# Designing a nanobody against dephospho-CoA kinase

The target is dephospho-CoA kinase from Vibrio vulnificus.

Target sequence: MALVIGLTGGIASGKTTVANLFQQHFAIDIVDADIVARQVVAPGSAGLAAIVDHFGADILTREGELDRGQLRQRIFAHAEEKQWLNALLHPMIRRKMIEDLAQVSSPYALLVVPLLVENQLQTLCDRVLVVDVEEKTQLQRTMDRDGVDEQQVRAILKAQASRHERLALADDVIKNESKDQDLLQQITDLHQKYLAMSKQNR

Starting nanobody, numbered sequentially rather than by an antibody scheme: EVQLVESGGGLVQAGGSLRLSCAASGFTFSFYKMGWYRQAPGKQRVVVASIFSNGITIYPDSVKGRFTISRDNAKNTVYLQMNSLKPEDTAVYYCAKKGLGPKGELHWGQGTQVTVSS

Predicted complex (target, then binder):
């Protein structure tokens, strides 16, 4: 089983950029939690069948895909429905991630996980890498990217783990605060460390 | 086996300084985040400084500007420079190694007493 590096960071931290650089420069395989989450409810999946059985066929688009907007409306302010959905999906997502991690051919793998990591998902990681930026940077980047005001962004930040909480969990950190920070050099240094760790097999 | 041996604690007057050291052995020191924690009488053990292998540091507001953590990977040693000490800083100070990943357990030294008199 390959060494698993959990890659995470706050909104607008640049974790996707970091993941892509690992892949492009060092051919490191990526398992992305958001992609897996979509796959377990794709057309033909057991997850979608269970959701349709519970909520009815009105939860589908005309193309037979899960209507995520309607699903959000159905579980909004209904904690018991949200709990049911999470209890269904979390084990399916975990199994799919384990299966995908078993198929990696790189010396180690990146597991890209959302900032609000479920205990079950983060336990798949041997090491946690946090892409770090200050809250001010998250605010400015998100406002610029999405065209939303500061109050909307602060609501998102409040719903996520704090910077301090993320750094407390981290085994390694990449700073992505400014253009002057050499992102590729930090990634190169981490790559060499992770290769050394993967060869120790202990 | 992981061993962490703290030194440098003692009695000091308010406003004074102390430098703590922690000698580490039994693991590849340069792979691990290290930290200093403290436990005041009747209180929970809390972090006062952390340092990643690449030198990036984190401090809580209560000690920011007064405490400085550093490491020497060649000597397998982590340090805590404590300045402008206050009676509230009185505690047993522990060197800590974080185990890897979300399940990583902290390994502790035996601790060193720091007492700040008014």

All structures and binding outcomes here are computational estimates, and none has been measured.

## The CDR3 loop and the CDR1 lysine

Problem: Is Lys103→Gln, in the nanobody's CDR3 loop, likely to strengthen binding?

Solution: No, it is predicted to weaken binding greatly, so the starting design remains the baseline, the best design so far. Lys103 rests against Thr123 in a target helix, whereas the glutamine variant cannot be placed on the target with confidence. Glutamine is shorter and uncharged, but the lysine has no salt bridge to lose, and its contacts do not explain so large an effect.

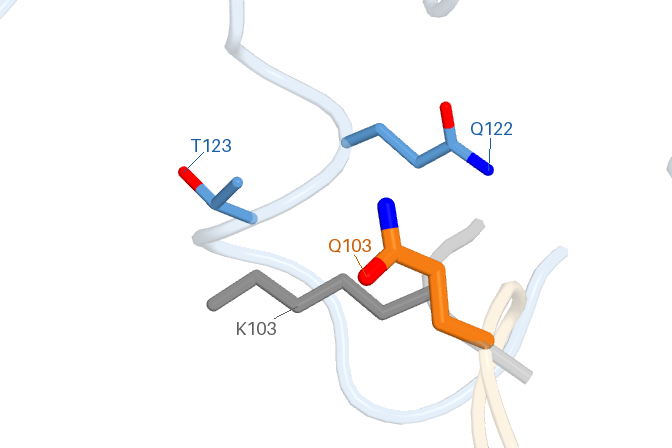
Lys103→Gln beside target Gln122 and Thr123, with the old side chain in gray, the new one in orange and target residues in blue. Throughout, dashed lines are the polar contacts of just the one model drawn; only those that persist from model to model count as bonds in the text.

Problem: Consider Lys33→Arg in CDR1. Does it raise, lower, or preserve binding to the target?

Solution: It sharply lowers predicted binding. Lys33 hydrogen-bonds to the backbone of target Leu167, Ala168 and Ala170, where a helix gives way to a loop. Arginine keeps the positive charge, yet no reliable complex emerges. Lysine's compact ammonium group probably fits among these backbone oxygens in a way that arginine's broad, flat tip cannot.

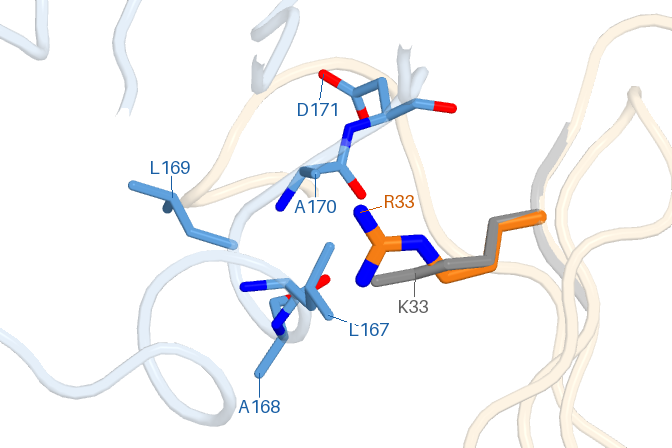
Lys33→Arg laid onto the baseline pose, beside target Leu167 through Asp171.

Problem: Describe how the Leu100→Lys variant binds the target compared with the baseline.

Solution: It is expected to bind far more weakly. Leu100, in CDR3, lies against target Arg127, and with lysine there the nanobody has no well-defined position on the target. Bringing a positive charge close to that arginine plausibly causes repulsion.

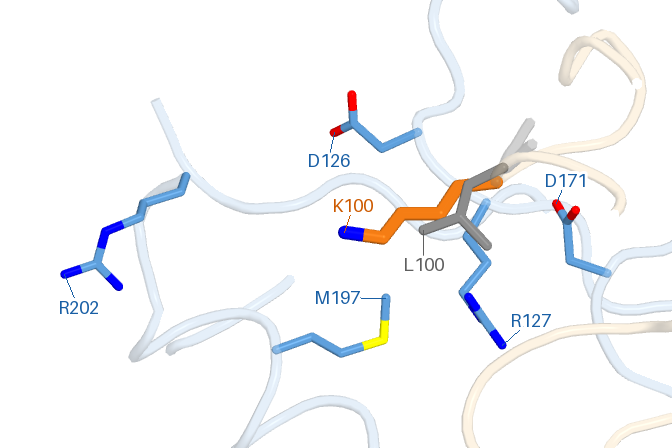
Leu100→Lys laid onto the baseline pose, near target Asp126, Arg127 and Asp171.

## The patch from target Leu167 to Val173

Problem: Is Phe52→Lys, in CDR2, likely to strengthen binding?

Solution: No, the prediction is a large loss. The Phe52 ring covers target Leu167, Ala170, Asp171, Asp172 and Val173, and the lysine variant yields no trustworthy arrangement. The nearby aspartates might seem to invite a positive charge, but a thin, flexible chain apparently cannot replace the ring's broad packing surface.

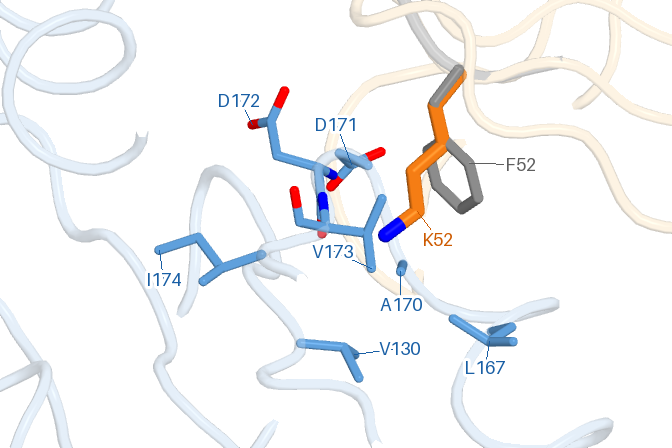
Phe52→Lys laid onto the baseline pose, among target Leu167, Asp171, Asp172 and Val173.

Problem: Consider the opposite charge, Phe52→Asp. Does it raise, lower, or preserve binding?

Solution: It lowers computed binding severely. The ring's packing is gone, and no convincing binding mode takes its place. Aspartate is probably too short to cover the patch, and it would bring negative charge toward target Asp171 and Asp172.

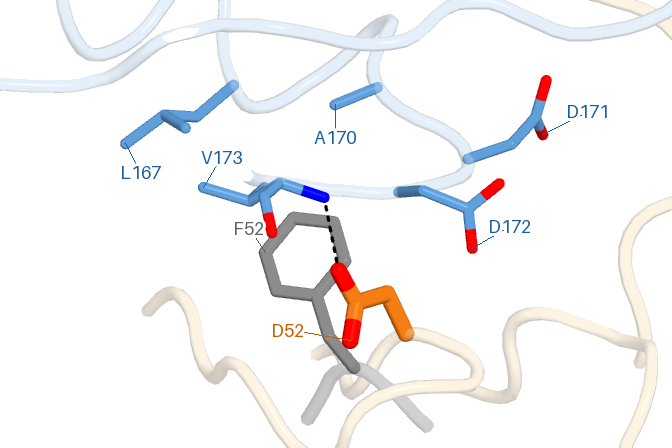
Phe52→Asp with target Leu167 and Ala170 through Val173.

Problem: How does the Lys33→Ile variant bind compared with the baseline?

Solution: Its predicted binding is far weaker, and its placement is uncertain. Isoleucine's side chain cannot donate the hydrogen bonds that Lys33 makes to the target backbone. Taken with the arginine variant, this suggests that the site needs both a donor and the right shape to deliver it.

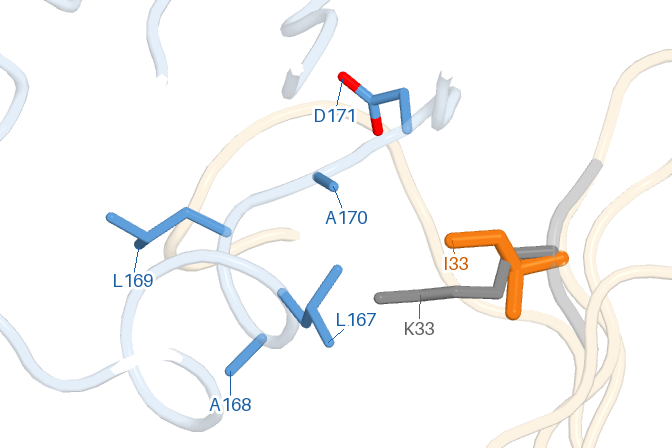
Lys33→Ile with target Leu167, Ala168 and Ala170.

## The CDR3 tip and the CDR2 flanks

Problem: Is Lys103→Asn likely to strengthen binding?

Solution: Yes, it is predicted to, and this variant becomes the baseline. Where lysine leans on target Thr123, asparagine only grazes it, and the nanobody's Phe52 also loses its packing against target Leu167. These contacts explain neither the gain nor the contrast with the chemically similar glutamine. Position 103 evidently does not require a positive charge.

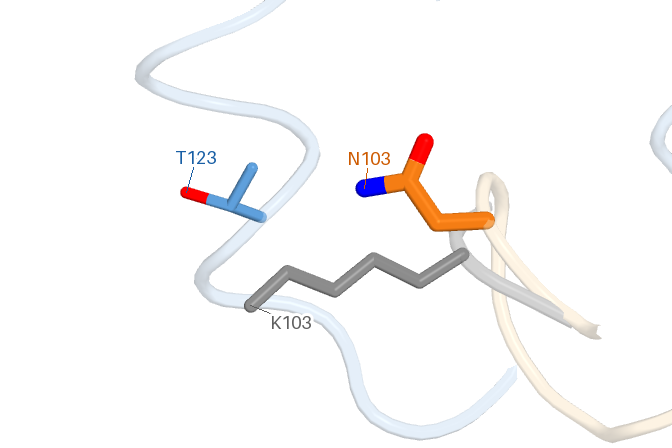
Lys103→Asn beside target Thr123.

Problem: Consider Pro102→Trp in CDR3. Does it raise, lower, or preserve binding?

Solution: It lowers modelled binding by a wide margin. In the baseline, Pro102 nestles against target Gln122, Cys125 and Val128, while tryptophan leaves no dependable model of the complex. Its double ring is probably too large for this niche, and the loop also loses proline's backbone constraint.

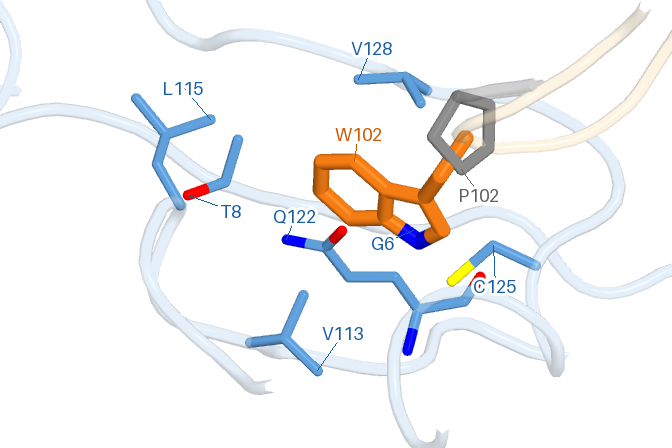
Pro102→Trp with target residues including Gln122, Cys125 and Val128.

Problem: Describe how the Ile58→Val + Asn103→Arg variant binds compared with the baseline.

Solution: It is predicted to bind more tightly, and both changes carry forward. In CDR2, the smaller Val58 keeps isoleucine's hydrophobic contact with target Leu167, and the nanobody's Phe52 regains its own contact with that leucine. Position 103 trades a faint contact with target Thr123 for a faint one with target Asn119. Better packing around Leu167 may contribute, but because the changes arrive together, neither can take the credit alone.

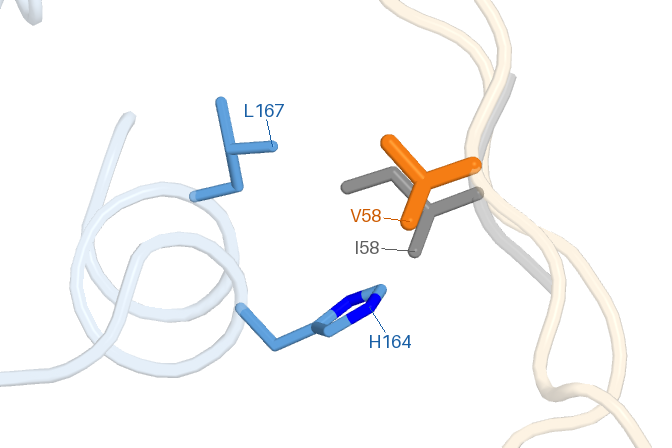
Ile58→Val beside target His164 and Leu167.

Problem: Is Leu100→Val + Pro102→Gly likely to strengthen binding?

Solution: No, it is expected to weaken it. Leu100 sits against target Arg127 and Asp171, whereas the shorter valine only skims Asp126 and Asp171. Gly102 gains a backbone-to-backbone hydrogen bond with target Cys125 but gives up proline's packing against Gln122 and Val128. The new bond seems not to repay the losses, though this variant cannot show which change is responsible.

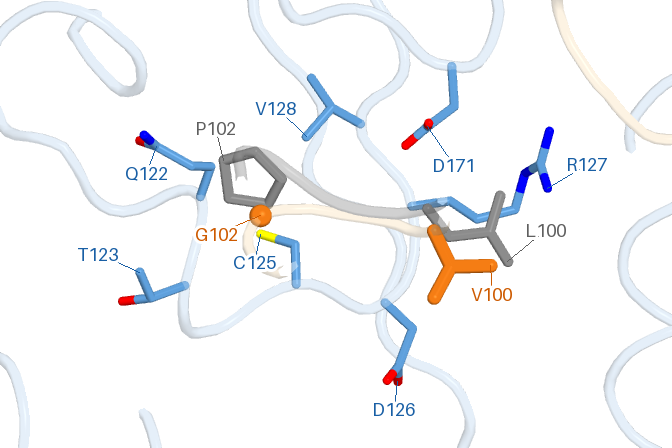
Leu100→Val + Pro102→Gly with target Gln122, Cys125, Arg127, Val128 and Asp171.

Problem: Consider Pro102→Gly alone. Does it raise, lower, or preserve binding?

Solution: It lowers predicted binding. Proline's close fit against target Gln122 and Val128 gives way to glancing contacts with Gln122, Thr123 and Cys125. Glycine has no side chain to fill the niche and probably loosens the loop. This change is harmful by itself, so the previous loss cannot be pinned on Val100.

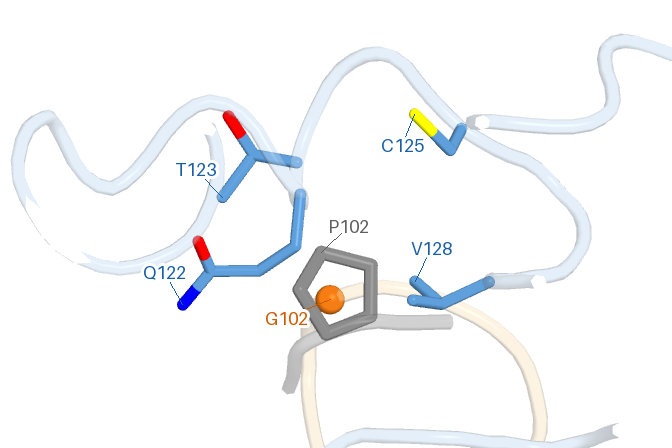
Pro102→Gly with target Gln122, Thr123, Cys125 and Val128.

Problem: How does the CDR2 variant Asn54→Ile bind compared with the baseline?

Solution: It is computed to bind more weakly. Asn54 hydrogen-bonds to the backbone of Val173 in a target strand, and isoleucine exchanges that bond for a hydrophobic contact with target Leu190. Elsewhere, the nanobody's Phe31 loses its packing against target Lys193, as does its Phe52 against target Leu167. The directional hydrogen bond may help seat the surrounding loops, which a new nonpolar contact does not do.

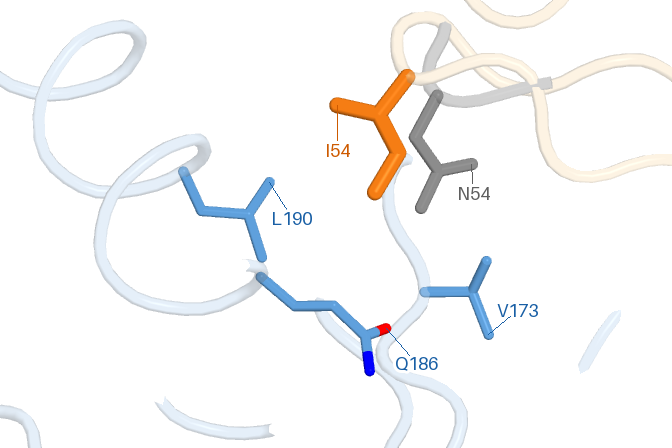
Asn54→Ile with target Val173, Gln186 and Leu190.

## CDR3 beside target Asp171

Problem: Is Leu100→Pro likely to strengthen binding?

Solution: Yes, the prediction improves, and Pro100 joins Val58 and Arg103 in the baseline. Leucine presses against target Arg127 and Asp171, while proline only brushes those residues and Asp126. However, the nanobody's Pro102 gains packing against target Leu169. A reasonable inference is that Pro100 holds the loop in a shape that presents its neighbors well, so a residue can help while touching the target less.

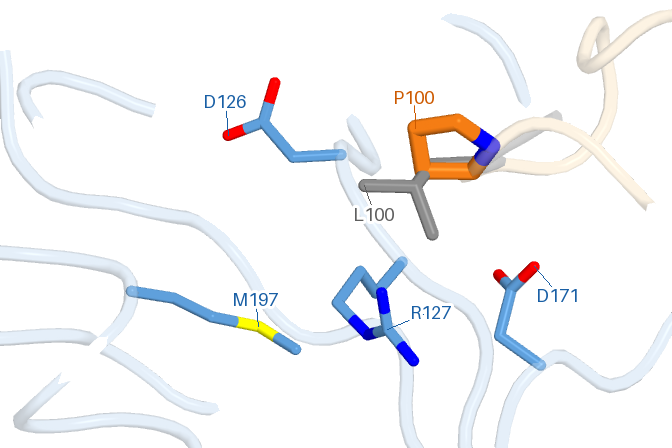
Leu100→Pro with target Asp126, Arg127, Asp171 and Met197.

Problem: Consider Gly99→Ala. Does it raise, lower, or preserve binding?

Solution: It roughly preserves predicted binding, and the baseline keeps glycine. Either residue makes only marginal contact with target Asp171, so the added methyl group finds no new partner. The neighboring nanobody residue Lys98 loses its hydrogen bond to the backbone of target Leu169, at no clear overall cost.

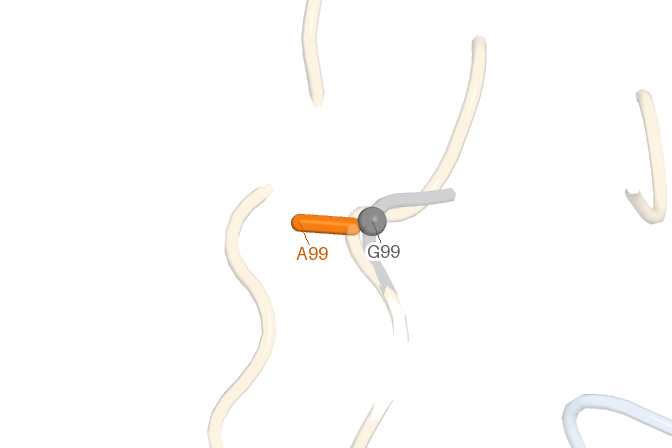
Gly99→Ala, with no target residue near enough to be drawn.

Problem: With Pro100 in place, describe how the Pro102→Gly variant binds compared with the baseline.

Solution: It is again predicted to bind more weakly. Pro102 now fits against target Gln122, Cys125, Val128 and Leu169, whereas glycine scarcely reaches Leu169 and Asp171. A proline elsewhere in the loop does not compensate, which suggests that the ring is needed at this particular spot.

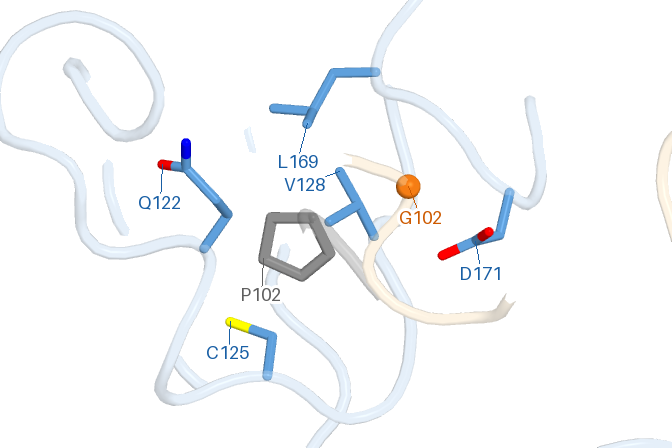
Pro102→Gly with target Gln122, Cys125, Val128, Leu169 and Asp171.

## The aromatic residues of CDR1 and CDR2

Problem: Is Tyr32→Trp, in CDR1, likely to strengthen binding?

Solution: No, predicted binding falls steeply. Tyr32 makes only light contact with target Arg127, yet the tryptophan variant has no credible docked position. That light contact does not account for the loss, although the larger ring might crowd the interface or disturb the nanobody's own loops.

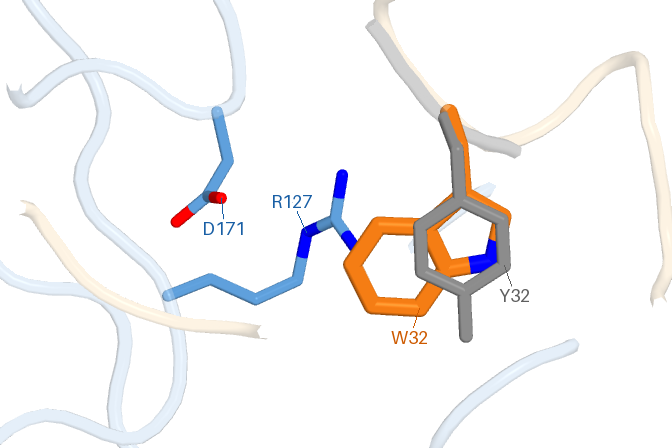
Tyr32→Trp laid onto the baseline pose, near target Arg127 and Asp171.

Problem: Consider Phe52→Trp. Does it raise, lower, or preserve binding?

Solution: It greatly lowers modelled binding. Phenylalanine covers target Leu167 and Ala170 through Val173, but tryptophan ends up against target Thr123 instead. The nanobody's Lys33 loses its hydrogen bonds to target Ala168 and Ala170, and its Pro102 no longer rests on target Leu169. The larger ring appears to force a different pose, so being aromatic is not enough here.

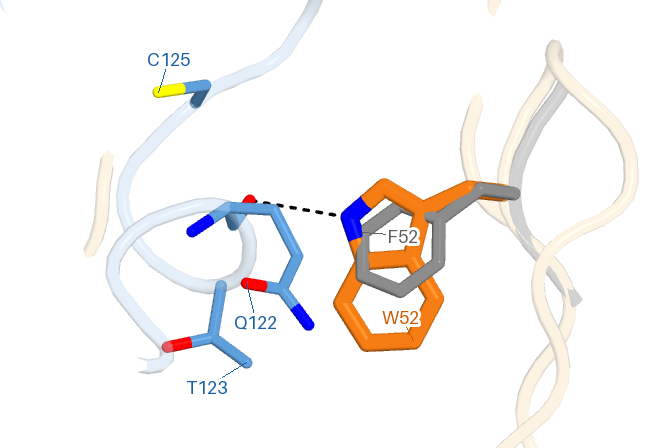
Phe52→Trp, with the baseline nanobody laid onto the new pose, near target Gln122, Thr123 and Cys125.

## The whole interface

The best design differs from the start by Ile58→Val + Leu100→Pro + Lys103→Arg. It is predicted to bind far better than the starting nanobody, and its interface is modelled with confidence.

Final sequence: EVQLVESGGGLVQAGGSLRLSCAASGFTFSFYKMGWYRQAPGKQRVVVASIFSNGITVYPDSVKGRFTISRDNAKNTVYLQMNSLKPEDTAVYYCAKKGPGPRGELHWGQGTQVTVSS

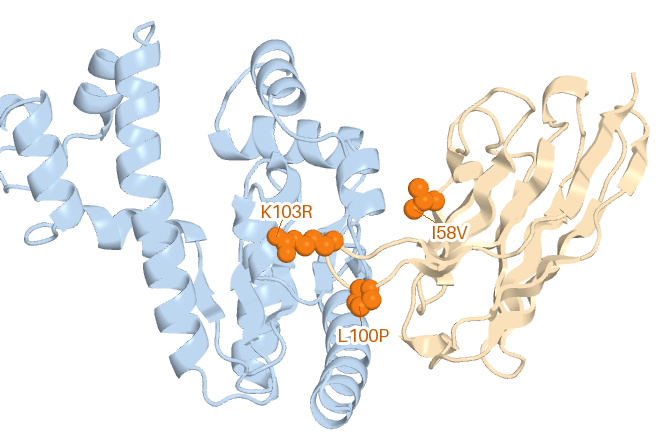
The final complex, with the target in pale blue, the nanobody in pale orange and the side chains that differ from the start as orange spheres.

The predictions favor a binder that closely matches the target stretch from Leu167 to Val173. That means lysine at nanobody position 33 to hydrogen-bond with the helix end, phenylalanine at 52 to cover the patch, and asparagine at 54 to reach the strand backbone. In CDR3, they favor proline at 102 to fill the niche beside target Gln122 and Val128, and proline at 100, probably for loop shape. Val58 and Arg103 are supported only as a pair, and position 103 follows no simple chemical rule.

Other modelled contacts complete the interface, though no variant changes those residues. Nanobody Phe31 lies against target Lys193 and Met197, Ser53 hydrogen-bonds to target Lys193, and Ile56 meets target Val173 and Lys175. Nanobody Lys98 forms a salt bridge with target Asp171, while the Gly101 backbone bonds to target Asp126 and Asp171.

On the binder, the predictions argue against tryptophan at 32, 52 or 102, either charge at 52, lysine at 100, glycine at 102 and glutamine at 103. They also disfavor arginine at 33, and trading the hydrogen bonds of Lys33 or Asn54 for isoleucine. Overall, they favor keeping the closely fitted central residues and refining the loop positions around them.